# Swapping side chains on a minibinder for a glycoside hydrolase

The target is a glycoside hydrolase from Mycolicibacterium agri.

Target sequence: MQVDTILAARAVSAAFPEILDIGGVRSDPLKWHPHGLAIDVMIPNARSEEGKALGDSVLAYVLANAERFGVVHAIWRQTIYRPDGSKRVMKSRGSDTANHYDHVHVATKGGGYPSEGQTFLR

Starting binder: QTSFARNLNRFANSLLGGDMSLRALRIPQRNLLRLARATPDPDEARVYRQVARRYRRRAERVAAAQ

Predicted structure:
Amino acid sequence: MQVDTILAARAVSAAFPEILDIGGVRSDPLKWHPHGLAIDVMIPNARSEEGKALGDSVLAYVLANAERFGVVHAIWRQTIYRPDGSKRVMKSRGSDTANHYDHVHVATKGGGYPSEGQTFLR
Amino acid sequence: QTSFARNLNRFANSLLGGDMSLRALRIPQRNLLRLARATPDPDEARVYRQVARRYRRRAERVAAAQ
Repeated sequence: MQVDTILAARAVSAAFPEILDIGGVRSDPLKWHPHGLAIDVMIPNARSEEGKALGDSVLAYVLANAERFGVVHAIWRQTIYRPDGSKRVMKSRGSDTANHYDHVHVATKGGGYPSEGQTFLR
Repeated sequence: QTSFARNLNRFANSLLGGDMSLRALRIPQRNLLRLARATPDPDEARVYRQVARRYRRRAERVAAAQ
């Protein structure tokens, strides 16, 4: 249960009523989901033009609010984005879900460590 | 300029630099205007509207070219 991750999930849900499902804590080889540091924003009809545009809008929203939500990266459509504006196309992992074509993955600092609540402006 | 405004404009610059259909331009415009209405922060609302206007103007140019 990490504060930044909860804040991001609540904000996305309120801002985008089209979003019906936001995944959180789950088993994963990487630390993000098991430690409550990430959400999966499931995009309805993600293969459609509307779904792609919705996912793009969610991505823009969380990156624009990266300081407020403590975002460290987001992944959408095989591309990892960081708050500093950088992005990188990732290697294919072999499926739409593994390549993030059906959800927007958002990773946070967590906020369970009060000293890590410093801003990452600048 | 706030980190919010800088970040939103960076994302918009990246998308608007590409070849976009009229529909691909109008959906983000609508979504940004919805965000502008929802935020209690008037400075954020202004930035959302400014970025939405960039999408609108690009869509007008695409429509005029057809």

All structures and binding outcomes here are computed predictions, not measurements.

## Mutant 1: Tyr48Leu

Problem. Tyr48, on the binder's third helix, only grazes target Tyr61 and Asn65. How should Tyr48Leu rank against the incumbent, the best design so far, here the starting binder?

Solution. Below it in predicted binding, with no reliable placement on the target. Tyrosine's ring or hydroxyl may matter more than its light contacts suggest.

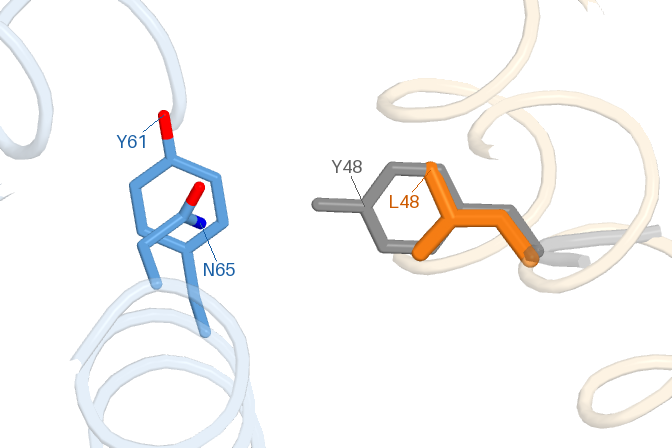
Tyr48Leu beside target Tyr61 and Asn65, with the old side chain gray, the new one orange and target residues blue. Dashes in these pictures mark polar contacts in a single prediction; the text follows the consensus of the predictions, so the two can differ.

## Mutant 2: Arg10His + Phe11Ser + Arg23Tyr

Problem. On the binder's first helix, Arg10 hydrogen-bonds to target Asp84's backbone and touches Gly85, while Phe11 rests on target Ala60. Second-helix Arg23 forms salt bridges with target Glu49 and Glu50. Do these swaps make a stronger or weaker binder?

Solution. Weaker, the prediction says, and its position is uncertain. Losing a hydrophobic ring or the charge pairs could each be responsible.

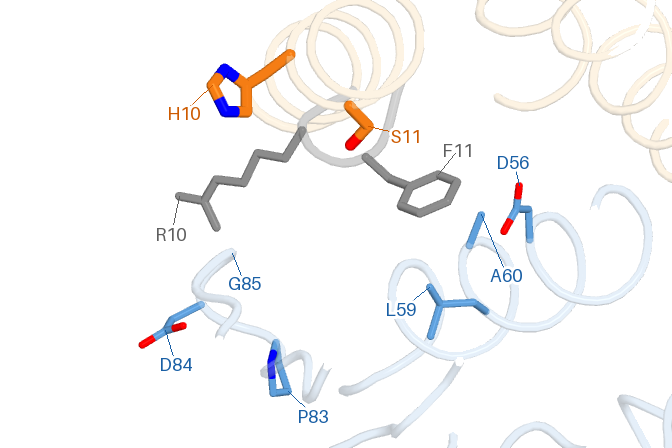
Phe11Ser and Arg10His overlaid on the earlier pose, near target Ala60, Asp84 and Gly85.

## Mutant 3: Leu8Met

Problem. Leu8, on the binder's first helix, lies against target Ala64. Does Leu8Met bring stronger binding than the incumbent's?

Solution. No, predicted binding weakens, and no dependable pose emerges. Methionine is also hydrophobic, so leucine's branched shape probably matters.

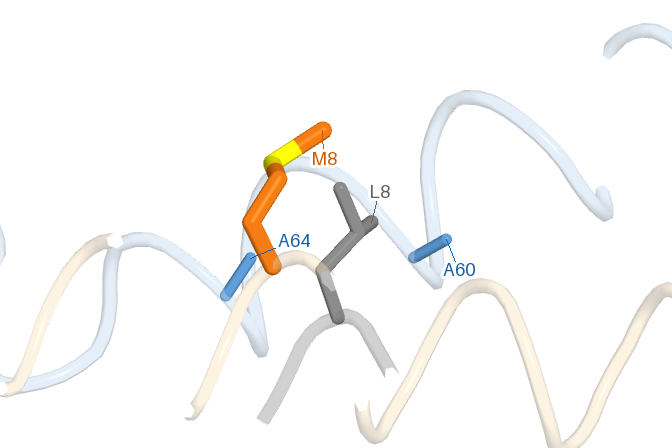
Leu8Met beside target Ala60 and Ala64.

## Mutant 4: Leu8Tyr

Problem. The same leucine, against target Ala64, becomes tyrosine. Is Leu8Tyr a stronger or weaker candidate?

Solution. Far weaker, by prediction, with no convincing fit. A bulky, polar-tipped ring probably suits this close approach to alanine poorly.

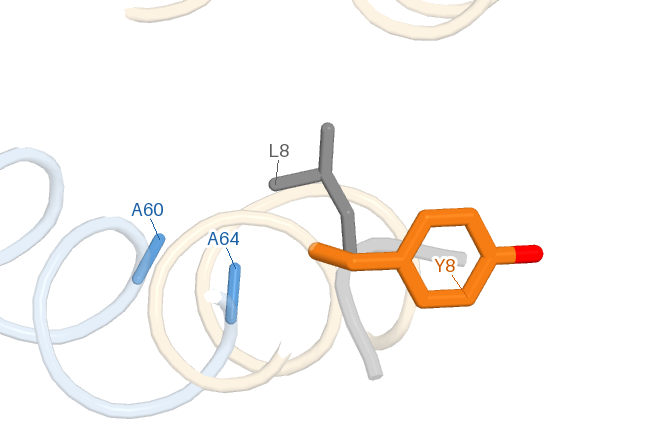
Leu8Tyr overlaid on the earlier pose, near target Ala60 and Ala64.

## Mutant 5: Phe4Tyr + Arg10Met + Glu44Ala

Problem. On the binder's first helix, Phe4 covers target Ala64 and Asn65, and Arg10 meets target Asp84 and Gly85. Third-helix Glu44 pairs with target Arg68. Does binding survive these swaps intact?

Solution. No, it is expected to weaken, and the pose becomes doubtful. The added hydroxyl and lost polar partnerships are possible causes that cannot be separated.

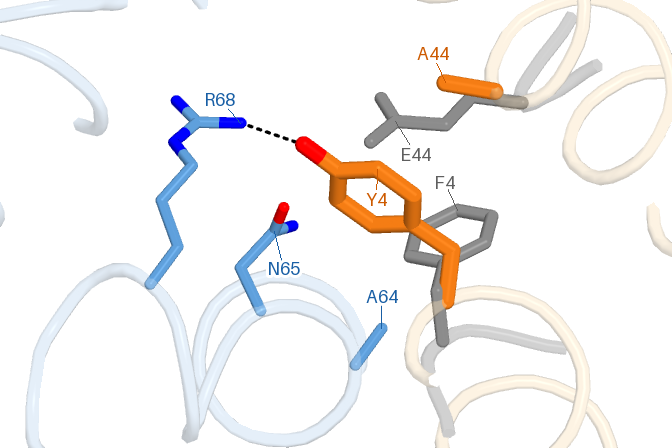
Phe4Tyr and Glu44Ala with target Ala64, Asn65 and Arg68.

## Mutant 6: Asn13Asp

Problem. Asn13, on the binder's first helix, has no lasting target contact. Where should Asn13Asp rank against the incumbent?

Solution. Far above it in predicted binding, making this the new incumbent. Asp13 has no steady target partner either, so contacts do not explain the gain.

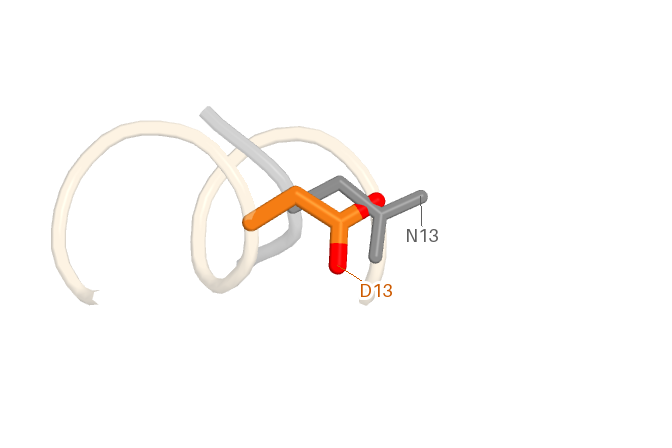
Asn13Asp, with no target residue close enough to draw.

## Mutant 7: Leu8Glu + Arg23Tyr + Leu35Met

Problem. Binder Leu8 now touches target Ala60 and Ala64. On the binder's second helix, Arg23 pairs with target Glu50, and Leu35 meets target Ala15 and Tyr61. Would you call the triple mutant stronger or weaker?

Solution. Much weaker as modelled, without a trustworthy pose. Putting a charge against the alanines is a plausible cause, though no swap is isolated.

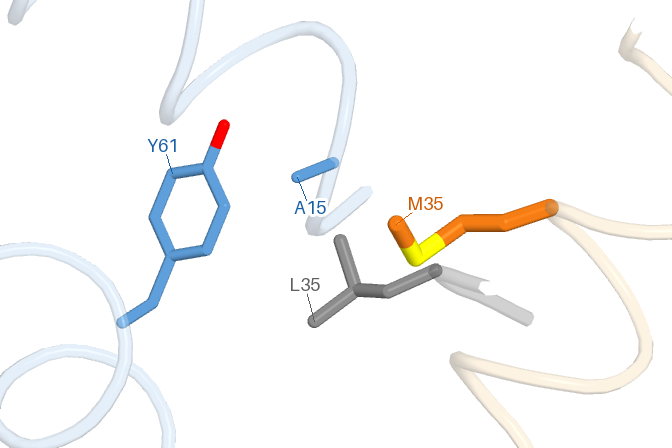
Leu35Met overlaid on the earlier pose, near target Ala15 and Tyr61.

## Mutant 8: Ser3Arg

Problem. Ser3, early in the binder's first helix, hydrogen-bonds to target Glu67. Does Ser3Arg strengthen binding?

Solution. No, computed binding weakens. Arg3 merely brushes target Pro83. Contacts appear elsewhere with target Leu54, Ala64 and Asn65, but packing against Gly85 and hydrogen bonds to Ser57 and Lys87 disappear. Arginine may be too long to replace serine's bond, despite its complementary charge.

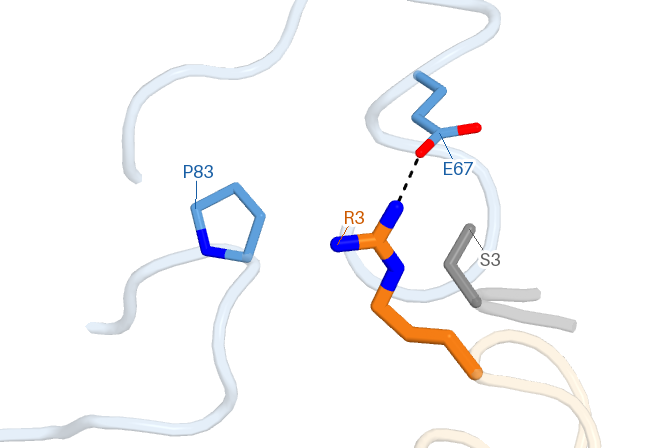
Ser3Arg with target Glu67 and Pro83.

## Mutant 9: Leu8Phe + Arg10Ala + Phe11Tyr

Problem. Along the binder's first helix, Leu8 meets target Ala60 and Ala64, Arg10 touches target Gly85, and Phe11 nestles among target Asp56, Leu59, Ala60 and Tyr81. Do these swaps give a stronger or weaker candidate?

Solution. Far weaker, it seems from the prediction, which cannot place it securely. Enlarging two closely packed side chains may crowd the interface.

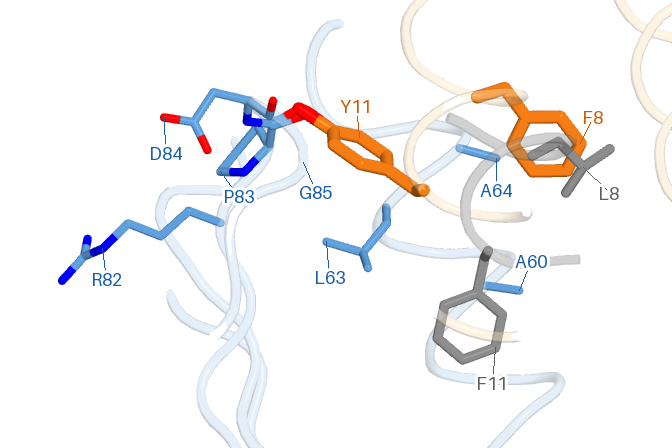
Phe11Tyr and Leu8Phe with target Ala60, Leu63, Ala64 and Arg82 through Gly85.

## Mutant 10: Thr39Val

Problem. Thr39, in the loop after the binder's second helix, makes no consistent target contact. Does binding survive Thr39Val intact?

Solution. No, predicted binding drops sharply. Val39 also lacks a partner, yet the first helix loses its hydrogen bond to target Leu63 and contacts with Tyr81 and Gly85. Perhaps threonine's hydroxyl helps the loop position the helices.

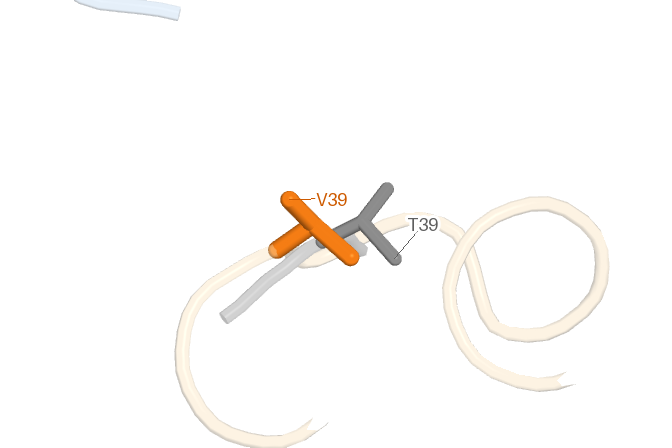
Thr39Val, with no target residue near enough to show.

## Mutant 11: Arg10Glu

Problem. Binder Arg10 leans on target Gly85. How should the charge reversal Arg10Glu rank against the incumbent?

Solution. About level in predicted binding, so the incumbent stays. Glu10 skims target Gly85, while binder Asn7 gains packing against target Leu63 and Ala64. The charge here seems unimportant, suggesting that earlier mutants involving Arg10 suffer mainly from their other swaps.

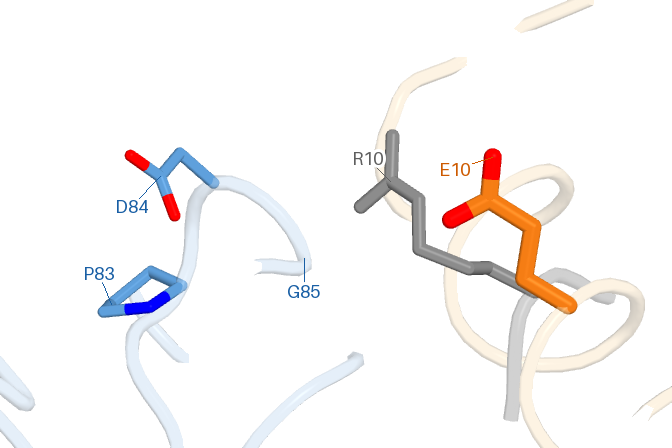
Arg10Glu beside target Pro83, Asp84 and Gly85.

## Mutant 12: Ala24Arg

Problem. Ala24, on the binder's second helix, touches target Glu49. Is the binder stronger or weaker with Ala24Arg?

Solution. Weaker, as computed. Arg24 keeps that contact and forms a salt bridge with target Asp56, but presses against target Lys52. Binder Asn7 also loses a hydrogen bond to target Pro83's backbone. Repulsion from the lysine may outweigh the new bridge.

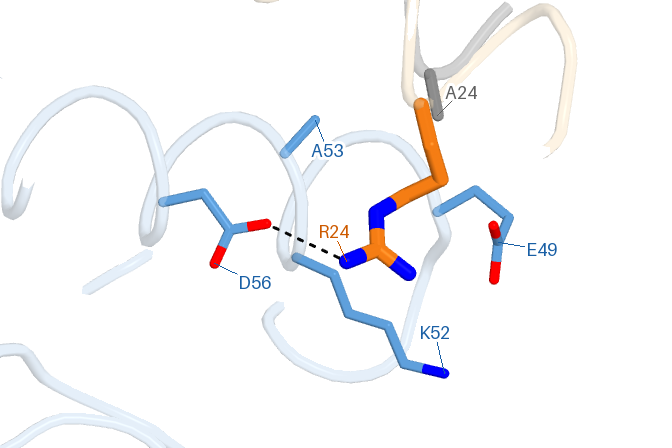
Ala24Arg among target Glu49, Lys52, Ala53 and Asp56.

## Mutant 13: Asn31Tyr

Problem. Asn31, on the binder's second helix, touches target Phe16 and hydrogen-bonds to Ser57. Does Asn31Tyr bring stronger binding?

Solution. No, modelled binding weakens. Tyr31 keeps both neighbours and reaches target Glu18 and Leu54, but the hydrogen bond goes, as does binder Asn7's to target Pro83. Broader packing apparently cannot replace a well-placed amide.

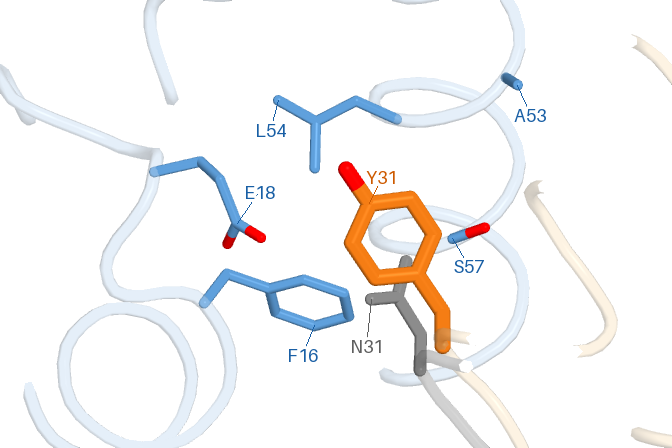
Asn31Tyr with target Phe16, Glu18, Leu54 and Ser57.

## Mutant 14: Ser21Tyr + Ile27Val + Arg30Lys

Problem. Binder loop residue Ser21 hydrogen-bonds to target Glu49. On the binder's second helix, Ile27 rests against target Glu50 and Ala53, and Arg30 pairs with target Glu18. Is this mutant a stronger or weaker candidate?

Solution. Much weaker in the prediction, with its placement unresolved. Tyrosine may disrupt the loop's bond while the two shortened side chains lose reach, but their shares are unknown.

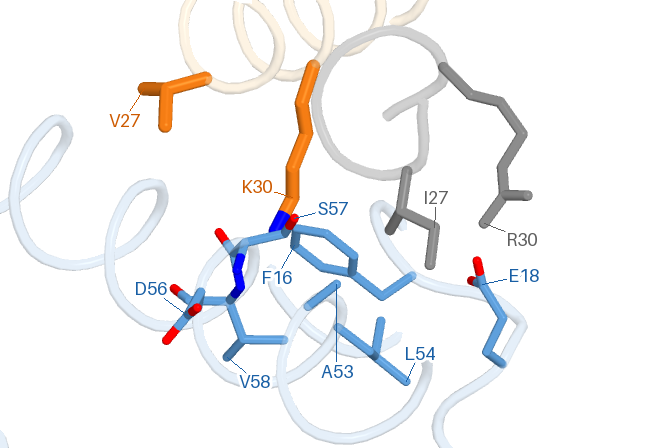
Ile27Val and Arg30Lys overlaid on the earlier pose, near target Glu18, Ala53, Leu54 and Ser57.

## Mutant 15: Ser14Arg + Leu15Lys + Ala38Leu

Problem. On the binder's first helix, Ser14 hydrogen-bonds to target Lys87 and Leu15 touches target Asp56. Second-helix Ala38 scarcely reaches target Arg122. Does binding survive these swaps?

Solution. Yes, and it is predicted to improve, so all three enter the incumbent. Lys15 forms a salt bridge with target Asp56, and Leu38 settles against target Ala15. Arg14 bonds to target Gly85's backbone, though near the like-charged Lys87. Elsewhere, binder Tyr48 gains a hydrogen bond to target Asn65, while contacts with target Tyr81 and Pro83 lapse. Charge pairing and added hydrophobic contact plausibly help.

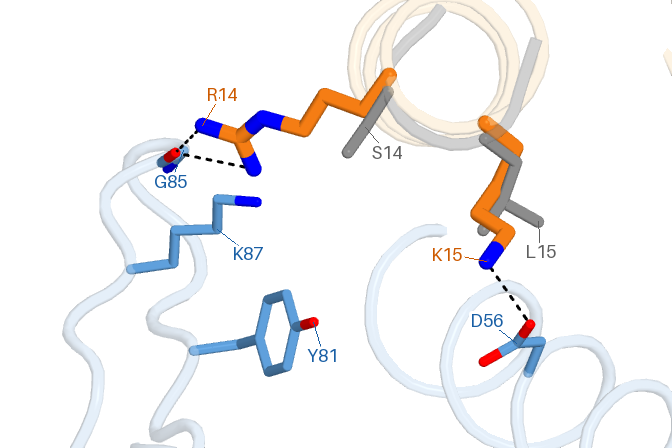
Ser14Arg and Leu15Lys with target Asp56, Tyr81, Gly85 and Lys87.

## Mutant 16: Pro28Ile

Problem. Pro28, within the binder's second helix, lightly brushes target Ser57. How should Pro28Ile rank against the incumbent?

Solution. Above it in predicted binding, and the swap is kept. Ile28 sits against target Ala53, and binder Leu35 gains target Phe16, although binder Arg23 and Ala24 stop packing against target Glu49. Removing proline may steady the helix while isoleucine adds hydrophobic surface.

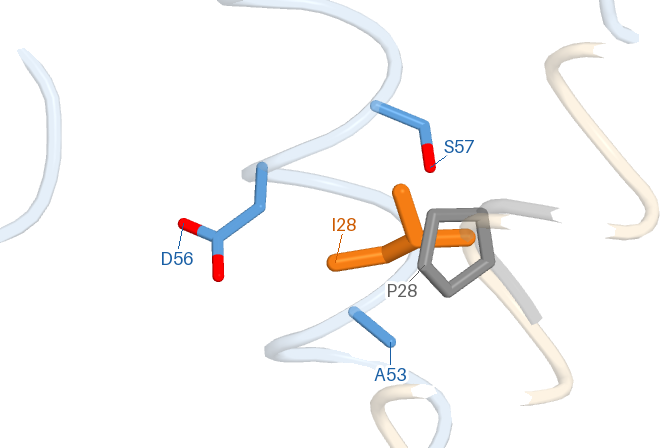
Pro28Ile beside target Ala53, Asp56 and Ser57.

## Mutant 17: Arg14Ala

Problem. Binder Arg14 bonds to target Gly85's backbone and lies along Lys87. Would you call Arg14Ala stronger or weaker?

Solution. Neither; predicted binding is comparable, and the incumbent stays. Ala14 hardly reaches target Lys87, but binder Arg10 bonds to target Asp84's backbone and binder Phe11 regains target Tyr81. Arg14 seems dispensable, pointing to Lys15, Leu38 or both for mutant 15's gain.

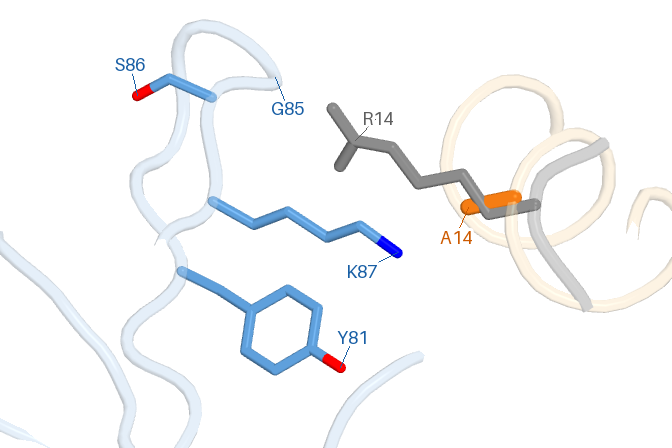
Arg14Ala with target Tyr81, Gly85, Ser86 and Lys87.

## What the target wants

The best design is mutant 16, carrying Asn13Asp + Ser14Arg + Leu15Lys + Pro28Ile + Ala38Leu. Its modelled interface is confident, and it is predicted to bind far better than the start.

Final binder: QTSFARNLNRFADRKLGGDMSLRALRIIQRNLLRLARLTPDPDEARVYRQVARRYRRRAERVAAAQ

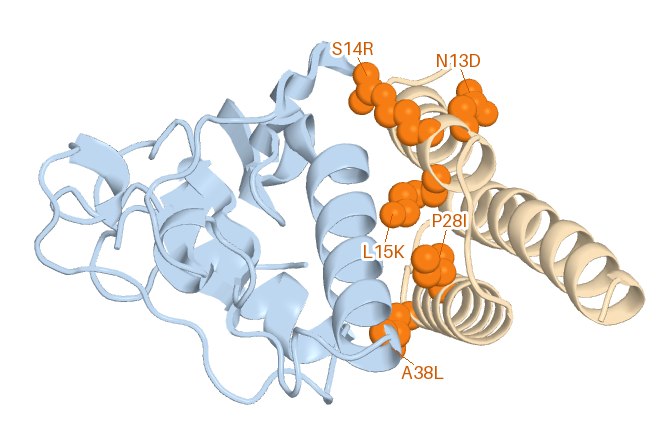
The final complex, with the target pale blue, the binder pale orange and side chains that differ from the start as orange spheres.

The predictions favor closely fitted hydrophobic side chains on two binder helices. On the first, Phe4, Leu8 and Phe11 cover the patch around target Ala60 and Ala64. On the second, Ile27 and Ile28 meet target Ala53, while Leu35 and Leu38 cover target Ala15, Phe16 and Tyr61.

Around them, the favored design pairs binder Lys15, Arg23 and Arg34 with target Asp56, Glu50 and Glu18, respectively. It keeps small hydrogen-bonding residues at binder positions 3, 21 and 31, and tyrosine at 48. Binder Asp13 and Thr39 are strongly favored despite lacking steady target contacts, whereas positions 10 and 14 appear tolerant.

The predictions discourage replacing binder Leu8, introducing long or bulky side chains at positions 3 and 31, and placing positive charge beside target Lys52.